Side-chain preferences of a minibinder against a dirigent protein

The target was a dirigent protein from Mesangiospermae, with the sequence: MSTKPFLIIALLTISCFSSPAESKSREPCKEFVLYYHDILFNGTDQANATSAAVTNDSSLAPNTHFGRMIVFDDPVTKDSHLLSEPAARAQGFYFYNKKDVVNAWFAFTLVFNSTQHKGTLNIMGADIIVEKTRDFSVVGGTGDFFMARGICTVTTDVLQGDYYFRLKMDIKLYECY

The starting design was a 67-residue minibinder: QGISWQYAVAFAKVLLENAGDRTKEELLALIAQNRGRVDRLRAAGDHDPEKEAEVLSLIAQIEERAQ

Folding the sequences together gives this model.
Amino acid sequence: MSTKPFLIIALLTISCFSSPAESKSREPCKEFVLYYHDILFNGTDQANATSAAVTNDSSLAPNTHFGRMIVFDDPVTKDSHLLSEPAARAQGFYFYNKKDVVNAWFAFTLVFNSTQHKGTLNIMGADIIVEKTRDFSVVGGTGDFFMARGICTVTTDVLQGDYYFRLKMDIKLYECY
Amino acid sequence: QGISWQYAVAFAKVLLENAGDRTKEELLALIAQNRGRVDRLRAAGDHDPEKEAEVLSLIAQIEERAQ
Repeated sequence: MSTKPFLIIALLTISCFSSPAESKSREPCKEFVLYYHDILFNGTDQANATSAAVTNDSSLAPNTHFGRMIVFDDPVTKDSHLLSEPAARAQGFYFYNKKDVVNAWFAFTLVFNSTQHKGTLNIMGADIIVEKTRDFSVVGGTGDFFMARGICTVTTDVLQGDYYFRLKMDIKLYECY
Repeated sequence: QGISWQYAVAFAKVLLENAGDRTKEELLALIAQNRGRVDRLRAAGDHDPEKEAEVLSLIAQIEERAQ
């Protein structure tokens, strides 16, 4: 067996310097666009609201709403219209998480339960609100989206008043099983 | 439940970044919403003259794009 120290060192050094394998595929195996609609509870419209603040702003940085967490159960549609038949529901939260600027962080499940799709996607990432686009990670899925991995590119489509917003979500999956 | 002047700045920046995707009629409606937000923040008495000036400057830039 390996009796020469030089051969052992050379084999170990080659293994230690191996480059990580890079994925050959740059094309998504599935891509679709969805619209996320959030109607924030304003204190009076329980029947219409789909999200609510569940914490107060921290006194550490109230001007950026630092630590304010919103929990949501939001309709997600194929077109931009709020009242269209939902393709999915987005269920999760976001919170404001920077002291010096308004900035959010999202974690949620997209729940699909239709004739077209049954399953879930789990999505999380930083919502850099002032950027035209920002990316969330698709970190998993179930059912029709078993073990999914991908990117959810988000654009703020509408901010209407203080209580409604719509996000355009361009979802690209790179692992499809 | 309310918003801050920094949130109003963020809202106006988002509108300006996306102004090219809007019709003139849509921009005018969104400008009116942003001006209403400024009025509500002023009435709330949370004075931040630097952020107020920044929001008004952003609104003026959006109005110029709507022309």

All structures and effects on binding described here were computed from a model's assessment of the interface, and none was measured.

The first round applied p.Glu17Thr to helix 1 of the binder, an edit predicted to leave binding about the same. Glu17 had rested against the target's Lys132. Threonine kept that contact and added a hydrogen bond to the backbone of target Val130. The glutamate's negative charge therefore seemed dispensable, while the new bond brought no evident advantage. The starting design remained the running best.

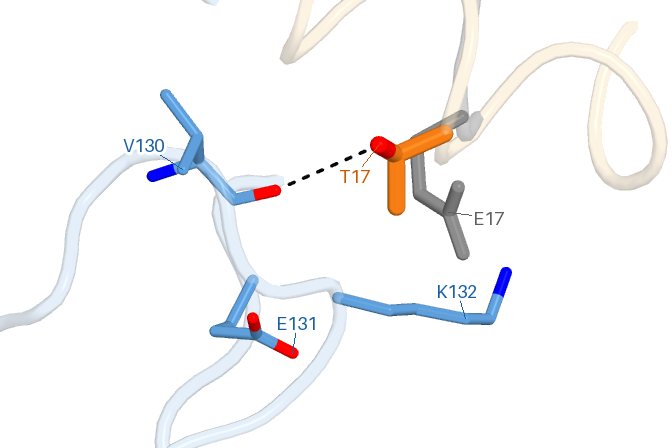
The binder edit p.Glu17Thr, with the old side chain in gray, the new one in orange, and target residues Val130, Glu131 and Lys132 in blue. Only one of the repeated predictions is pictured each time, with dashes for its possible hydrogen bonds; the discussion ignores those that don't recur across predictions.

The second round tested p.Glu17Thr/p.Asn18Met, which was predicted to improve binding. Thr17 lay against target Lys132 and also bonded to it through its own backbone. Asn18 had hydrogen-bonded to the backbone of target Thr156, whereas Met18 only grazed the strand running from Thr156 to Leu159. Elsewhere, binder Gln6 met target Asn63 and binder Gln33 bonded to the backbone of target Leu159, while binder Ser4 lost its backbone bond to target His65. Since p.Glu17Thr alone had been neutral, the gain appeared to require the methionine, although its light contacts did not explain why. Both edits were carried forward.

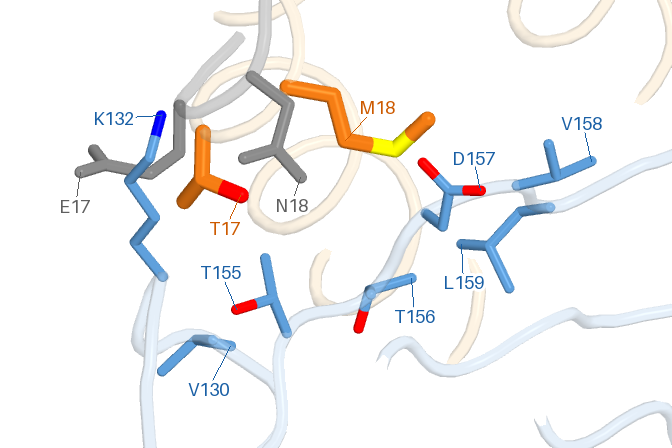
The edits p.Glu17Thr/p.Asn18Met beside target Val130, Lys132 and the strand from Thr155 to Leu159.

In the third round, p.Ser4Asp/p.Arg40Ser was predicted to impair binding severely. Ser4, in the binder's opening loop, had hydrogen-bonded to target His65 and the backbone of Asn63, and Arg40, in helix 2, had formed a salt bridge with target Asp162. The variant could not be placed reliably on the target, so its contacts were unknown. Adding a negative charge while removing a positive one may have disturbed both sites, but neither edit could be blamed alone. The pair was discarded.

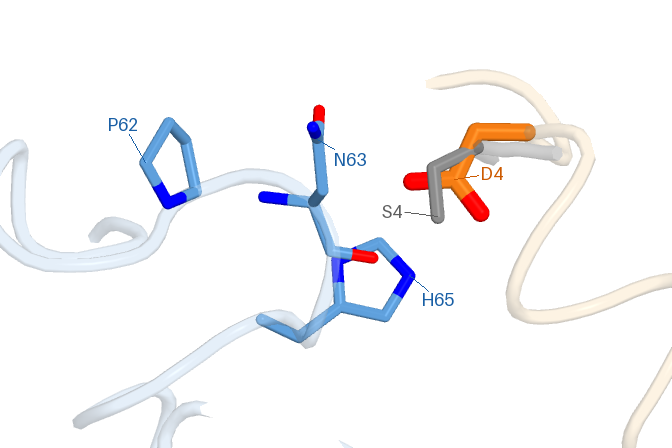
The p.Ser4Asp edit with target Pro62, Asn63 and His65.

The fourth round introduced p.Gly2Met, which was predicted to be harmless but of no benefit. Gly2, also in the opening loop, had used its backbone to bond to target Arg68. Methionine lacked that bond and merely brushed the target's His65 and Arg68, suggesting that its long side chain found little to bury itself against. Glycine was retained.

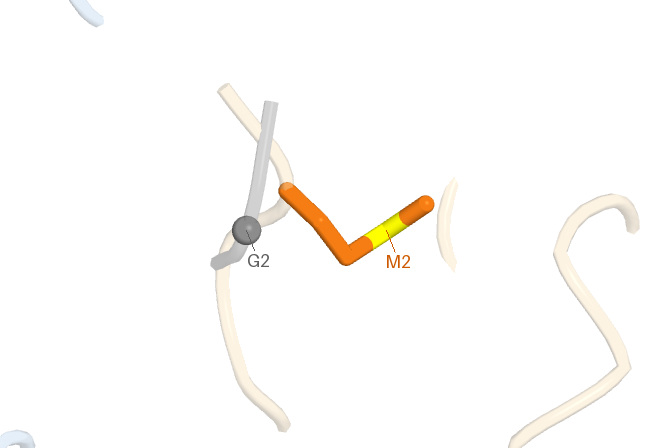
The p.Gly2Met edit, with no target residue near enough to be drawn.

For p.Val14Asn, in the fifth round, the prediction was a large improvement in binding. Val14, in helix 1, had sat against the target's Ile129, Thr156 and Leu159. Asparagine instead hydrogen-bonded to the backbone of Ile129 and Glu131 in a target loop. An amide can both donate and accept hydrogen bonds, and here it probably satisfied main-chain groups that valine could not. Binder Phe11 also gained contact with target Ile129, binder Tyr7 exchanged a bond to target Tyr96 for contact with Leu159, and binder Ser4 recovered its backbone bond to target His65. Binder Gln33 lost its bond to target Leu159. This variant became the running best.

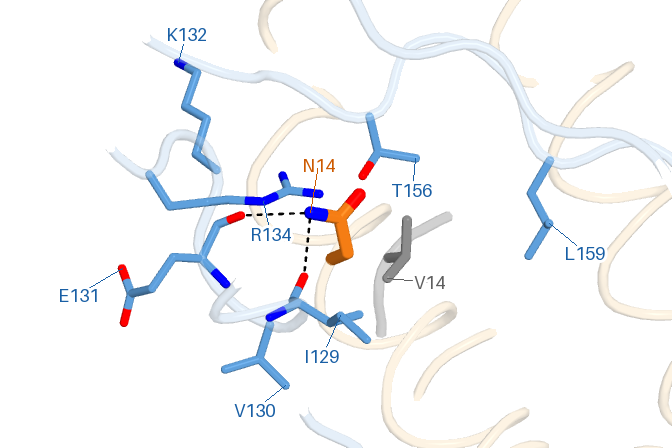
The p.Val14Asn edit among target residues Ile129 to Lys132, Arg134, Thr156 and Leu159.

The sixth round combined two helix 1 edits, p.Phe11Met/p.Met18Gln, and the pair was predicted to be helpful. Phe11 had touched the target's Ile129, Thr156 and Leu159, and the more flexible methionine kept the hydrophobic partners, Ile129 and Leu159. Met18, which by then lay against target Lys132 and Thr155, gave way to a glutamine that bonded to the backbone of target Thr156. Binder Gln6 gained a bond to the backbone of target Asp100, while binder Tyr7 and Arg37 lost contact with target Leu159. The benefit could not be assigned to either edit alone, and both entered the running best.

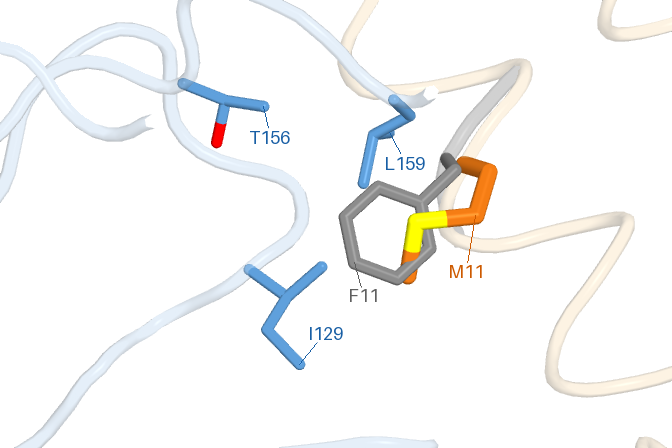
The p.Phe11Met edit with target Ile129, Thr156 and Leu159.

The seventh round's edit, p.Arg22Asn, was predicted to be very harmful. From the loop after helix 1, Arg22 had formed a salt bridge with target Asp157 and hydrogen bonds to the backbone of Thr156 and Asp157. Asparagine made no lasting contact with the target, and the bond from binder Gln6 to target Asp100 also disappeared. The short, neutral side chain presumably lacked both the reach and the charge that this acidic site favored. Arg22 was kept.

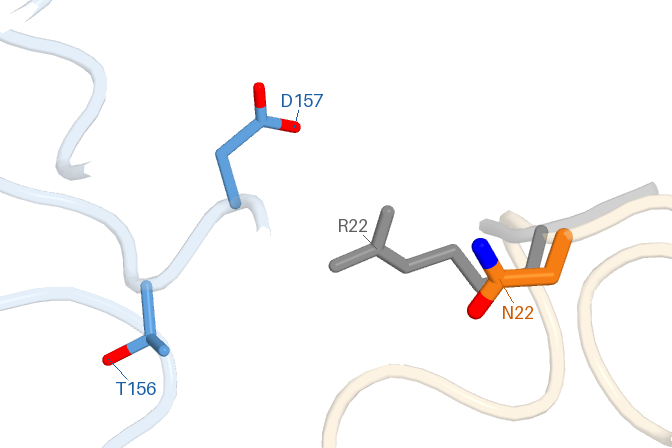
The p.Arg22Asn edit with target Thr156 and Asp157.

The eighth round altered helix 2 with p.Gln33Ser/p.Arg40Leu, and binding was predicted to be greatly impaired. Gln33 had lain against target Gln160 and bonded to the backbone of Gly161, whereas serine bonded to the backbone of target Leu159. Leu40 held no stable contact in place of the arginine's salt bridge to target Asp162, and binder Gln6 again lost its bond to target Asp100. The missing charge pair was a plausible cause, though the shorter side chain at position 33 may also have mattered. Neither edit was adopted.

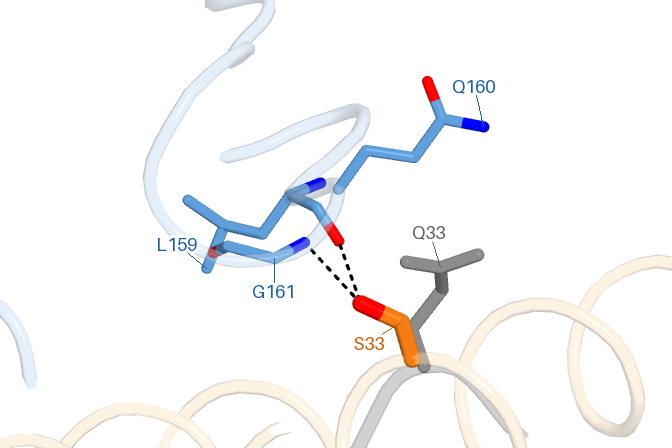
The p.Gln33Ser edit with target Leu159, Gln160 and Gly161.

In the ninth round, p.Asn14Leu was predicted to impair binding sharply. Leucine touched target Thr156 but could not reproduce the asparagine's bonds to the backbone of target Ile129 and Glu131. Binder Met11 also lost target Ile129, and binder Arg22 lost its bond to target Thr156 and its salt bridge with Asp157, although binder Gln33 regained a bond to target Leu159. Taken with the earlier valine, this suggested that the site favored a polar group over hydrophobic bulk. The running best kept Asn14.

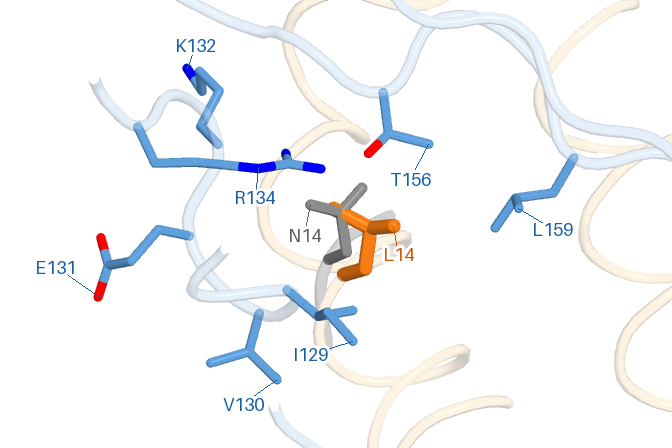
The p.Asn14Leu edit among target residues Ile129 to Lys132, Arg134, Thr156 and Leu159.

The tenth round brought p.Ala10Met/p.Asn14Ser, a combination predicted to be strongly harmful. In helix 1, Met10 preserved the alanine's contact with target Val102 and extended to Ile129. Ser14 still bonded to the backbone of target Ile129, but not to Glu131. Binder Met11 lost target Ile129, and binder Thr17 traded contact with target Lys132 for a bond to the Val130 backbone. Serine may have been too short to span the loop, or Met10 may have crowded its neighbor. The two possibilities were not separated, and both edits were dropped.

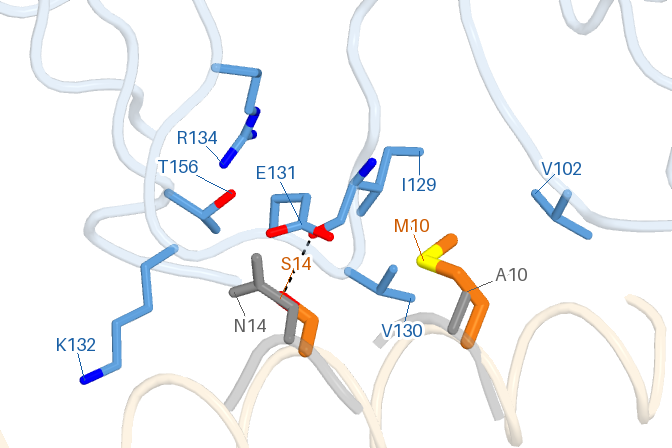
The edits p.Ala10Met/p.Asn14Ser with target Val102, Ile129 to Lys132, Arg134 and Thr156.

With p.Asp21Glu, in the eleventh round, predicted binding was essentially unchanged. Asp21, at the end of helix 1, had formed a salt bridge with target Lys132. Glutamate maintained it and also lay against the lysine, whose flexibility probably let it pair with an acid of either length. Aspartate stayed in the running best.

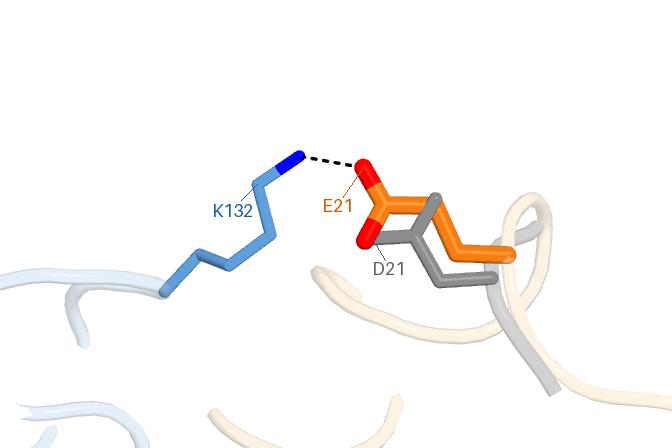
The p.Asp21Glu edit with target Lys132.

The twelfth round tested p.Met11Arg, which was predicted to do great harm to binding. Met11 had nestled against the target's Ile129 and Leu159, and with arginine no dependable arrangement of the complex emerged. Because phenylalanine and methionine had both been accommodated, the likely difficulty was the cost of burying a charge against hydrophobic side chains. The edit was rejected.

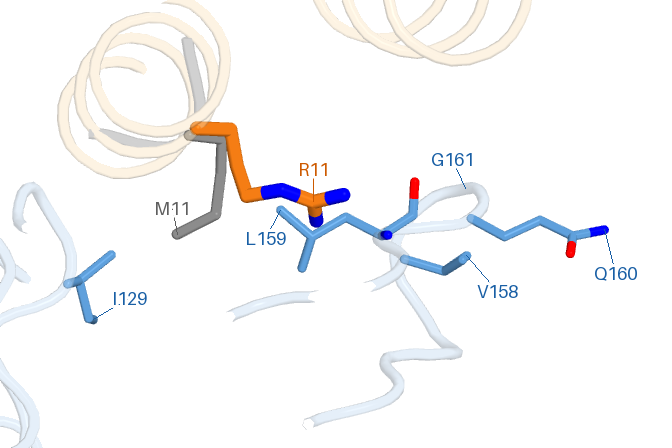
The p.Met11Arg variant laid onto the earlier design's pose, with target Ile129 and Val158 to Gly161.

For p.Ser4Asp/p.Tyr7Phe, in the thirteenth round, a large impairment of binding was predicted. Asp4 kept a hydrogen bond to target His65 but lost the serine's backbone bond to that residue and its contacts with target Asn63. In helix 1, Tyr7 had rested on target His65 and Val102, whereas phenylalanine lay against Leu159. Binder Gln6 shifted from target Asn63 to Val102, binder Ala10 lost target Val102, and binder Arg37 gained target Leu159. This end of the binder thus appeared to sit differently. Asp4 had now featured in two poorly ranked pairs, but never alone, so its role remained uncertain. The running best was unchanged.

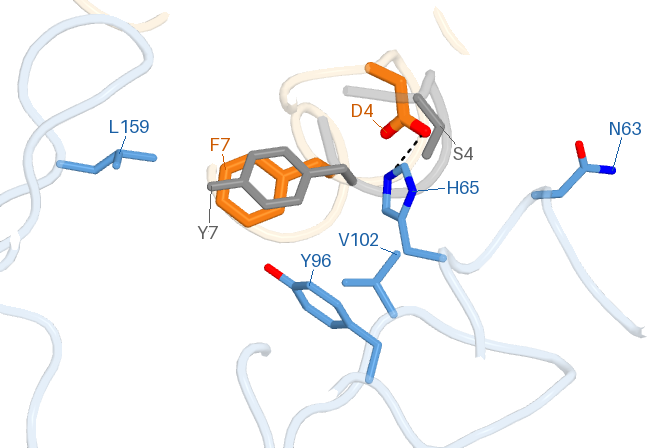
The edits p.Ser4Asp/p.Tyr7Phe with target Asn63, His65, Tyr96, Val102 and Leu159.

In the fourteenth round, p.Ile3Leu/p.Arg40Trp was predicted to be highly harmful. Ile3, in the opening loop, and Arg40 had both touched target Asp162, with the arginine supplying a salt bridge. The variant's position on the target was too uncertain for contacts to be read. Every pair that removed Arg40 had fared badly, which was consistent with an important salt bridge, although a second edit was always present. This pair was also set aside.

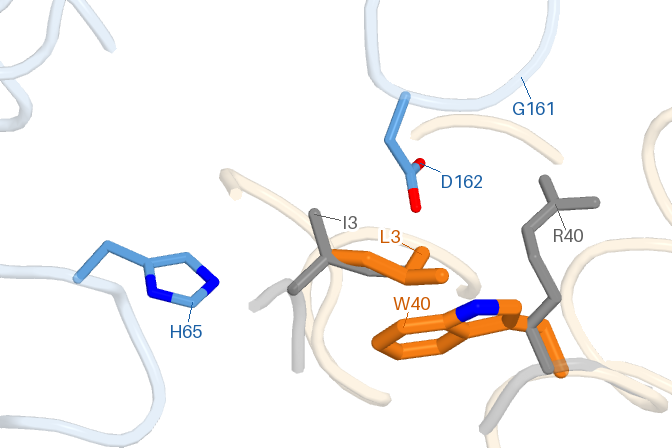
The edits p.Ile3Leu/p.Arg40Trp with target His65, Gly161 and Asp162.

The fifteenth round applied p.Gln18Ala, with no appreciable predicted effect on binding. Alanine gave up the bond to the backbone of target Thr156 and touched Lys132 instead. Binder Thr17 replaced its contact with that lysine by bonds to the backbone of target Val130 and Lys132, and binder Gln1 bonded to target Arg68. The Gln18 bond therefore seemed either minor or readily compensated. The running best retained glutamine.

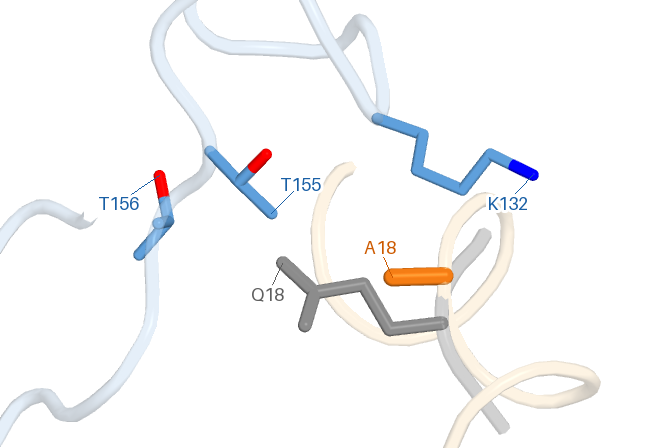
The p.Gln18Ala edit with target Lys132, Thr155 and Thr156.

The best design overall was that of the sixth round. It differed from the start by p.Phe11Met/p.Val14Asn/p.Glu17Thr/p.Asn18Gln and was predicted to bind far better.

Its sequence was: QGISWQYAVAMAKNLLTQAGDRTKEELLALIAQNRGRVDRLRAAGDHDPEKEAEVLSLIAQIEERAQ

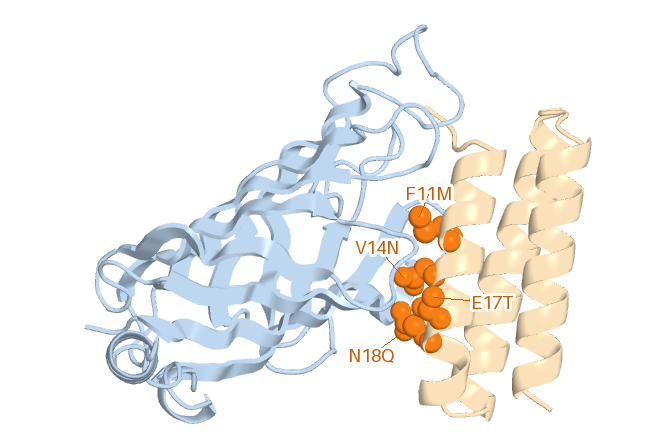
The whole final complex, with the target in pale blue, the binder in pale orange and the side chains that differ from the start as orange spheres.

Taken together, the predictions favored a binder that met the target's backbone with polar side chains around a small hydrophobic contact. Single edits gave the clearest evidence at binder positions 14, 22 and 11. These called, respectively, for asparagine to bond to the target loop at Ile129 and Glu131, arginine to pair with target Asp157, and a nonpolar residue such as methionine to cover target Ile129 and Leu159. Paired edits gave less certain support to binder Ser4 and Tyr7 near target His65, and to binder Gln33 and Arg40 along the target stretch from Gln160 to Asp162.

Binder positions 2, 17 and 18 tolerated varied side chains, and position 21 accepted either acid opposite target Lys132. On the binder, the predictions favored avoiding an aliphatic residue at position 14, a positive charge at 11 and a short neutral residue at 22, and, more tentatively, aspartate at 4, methionine at 10 together with serine at 14, and the loss of arginine at 40.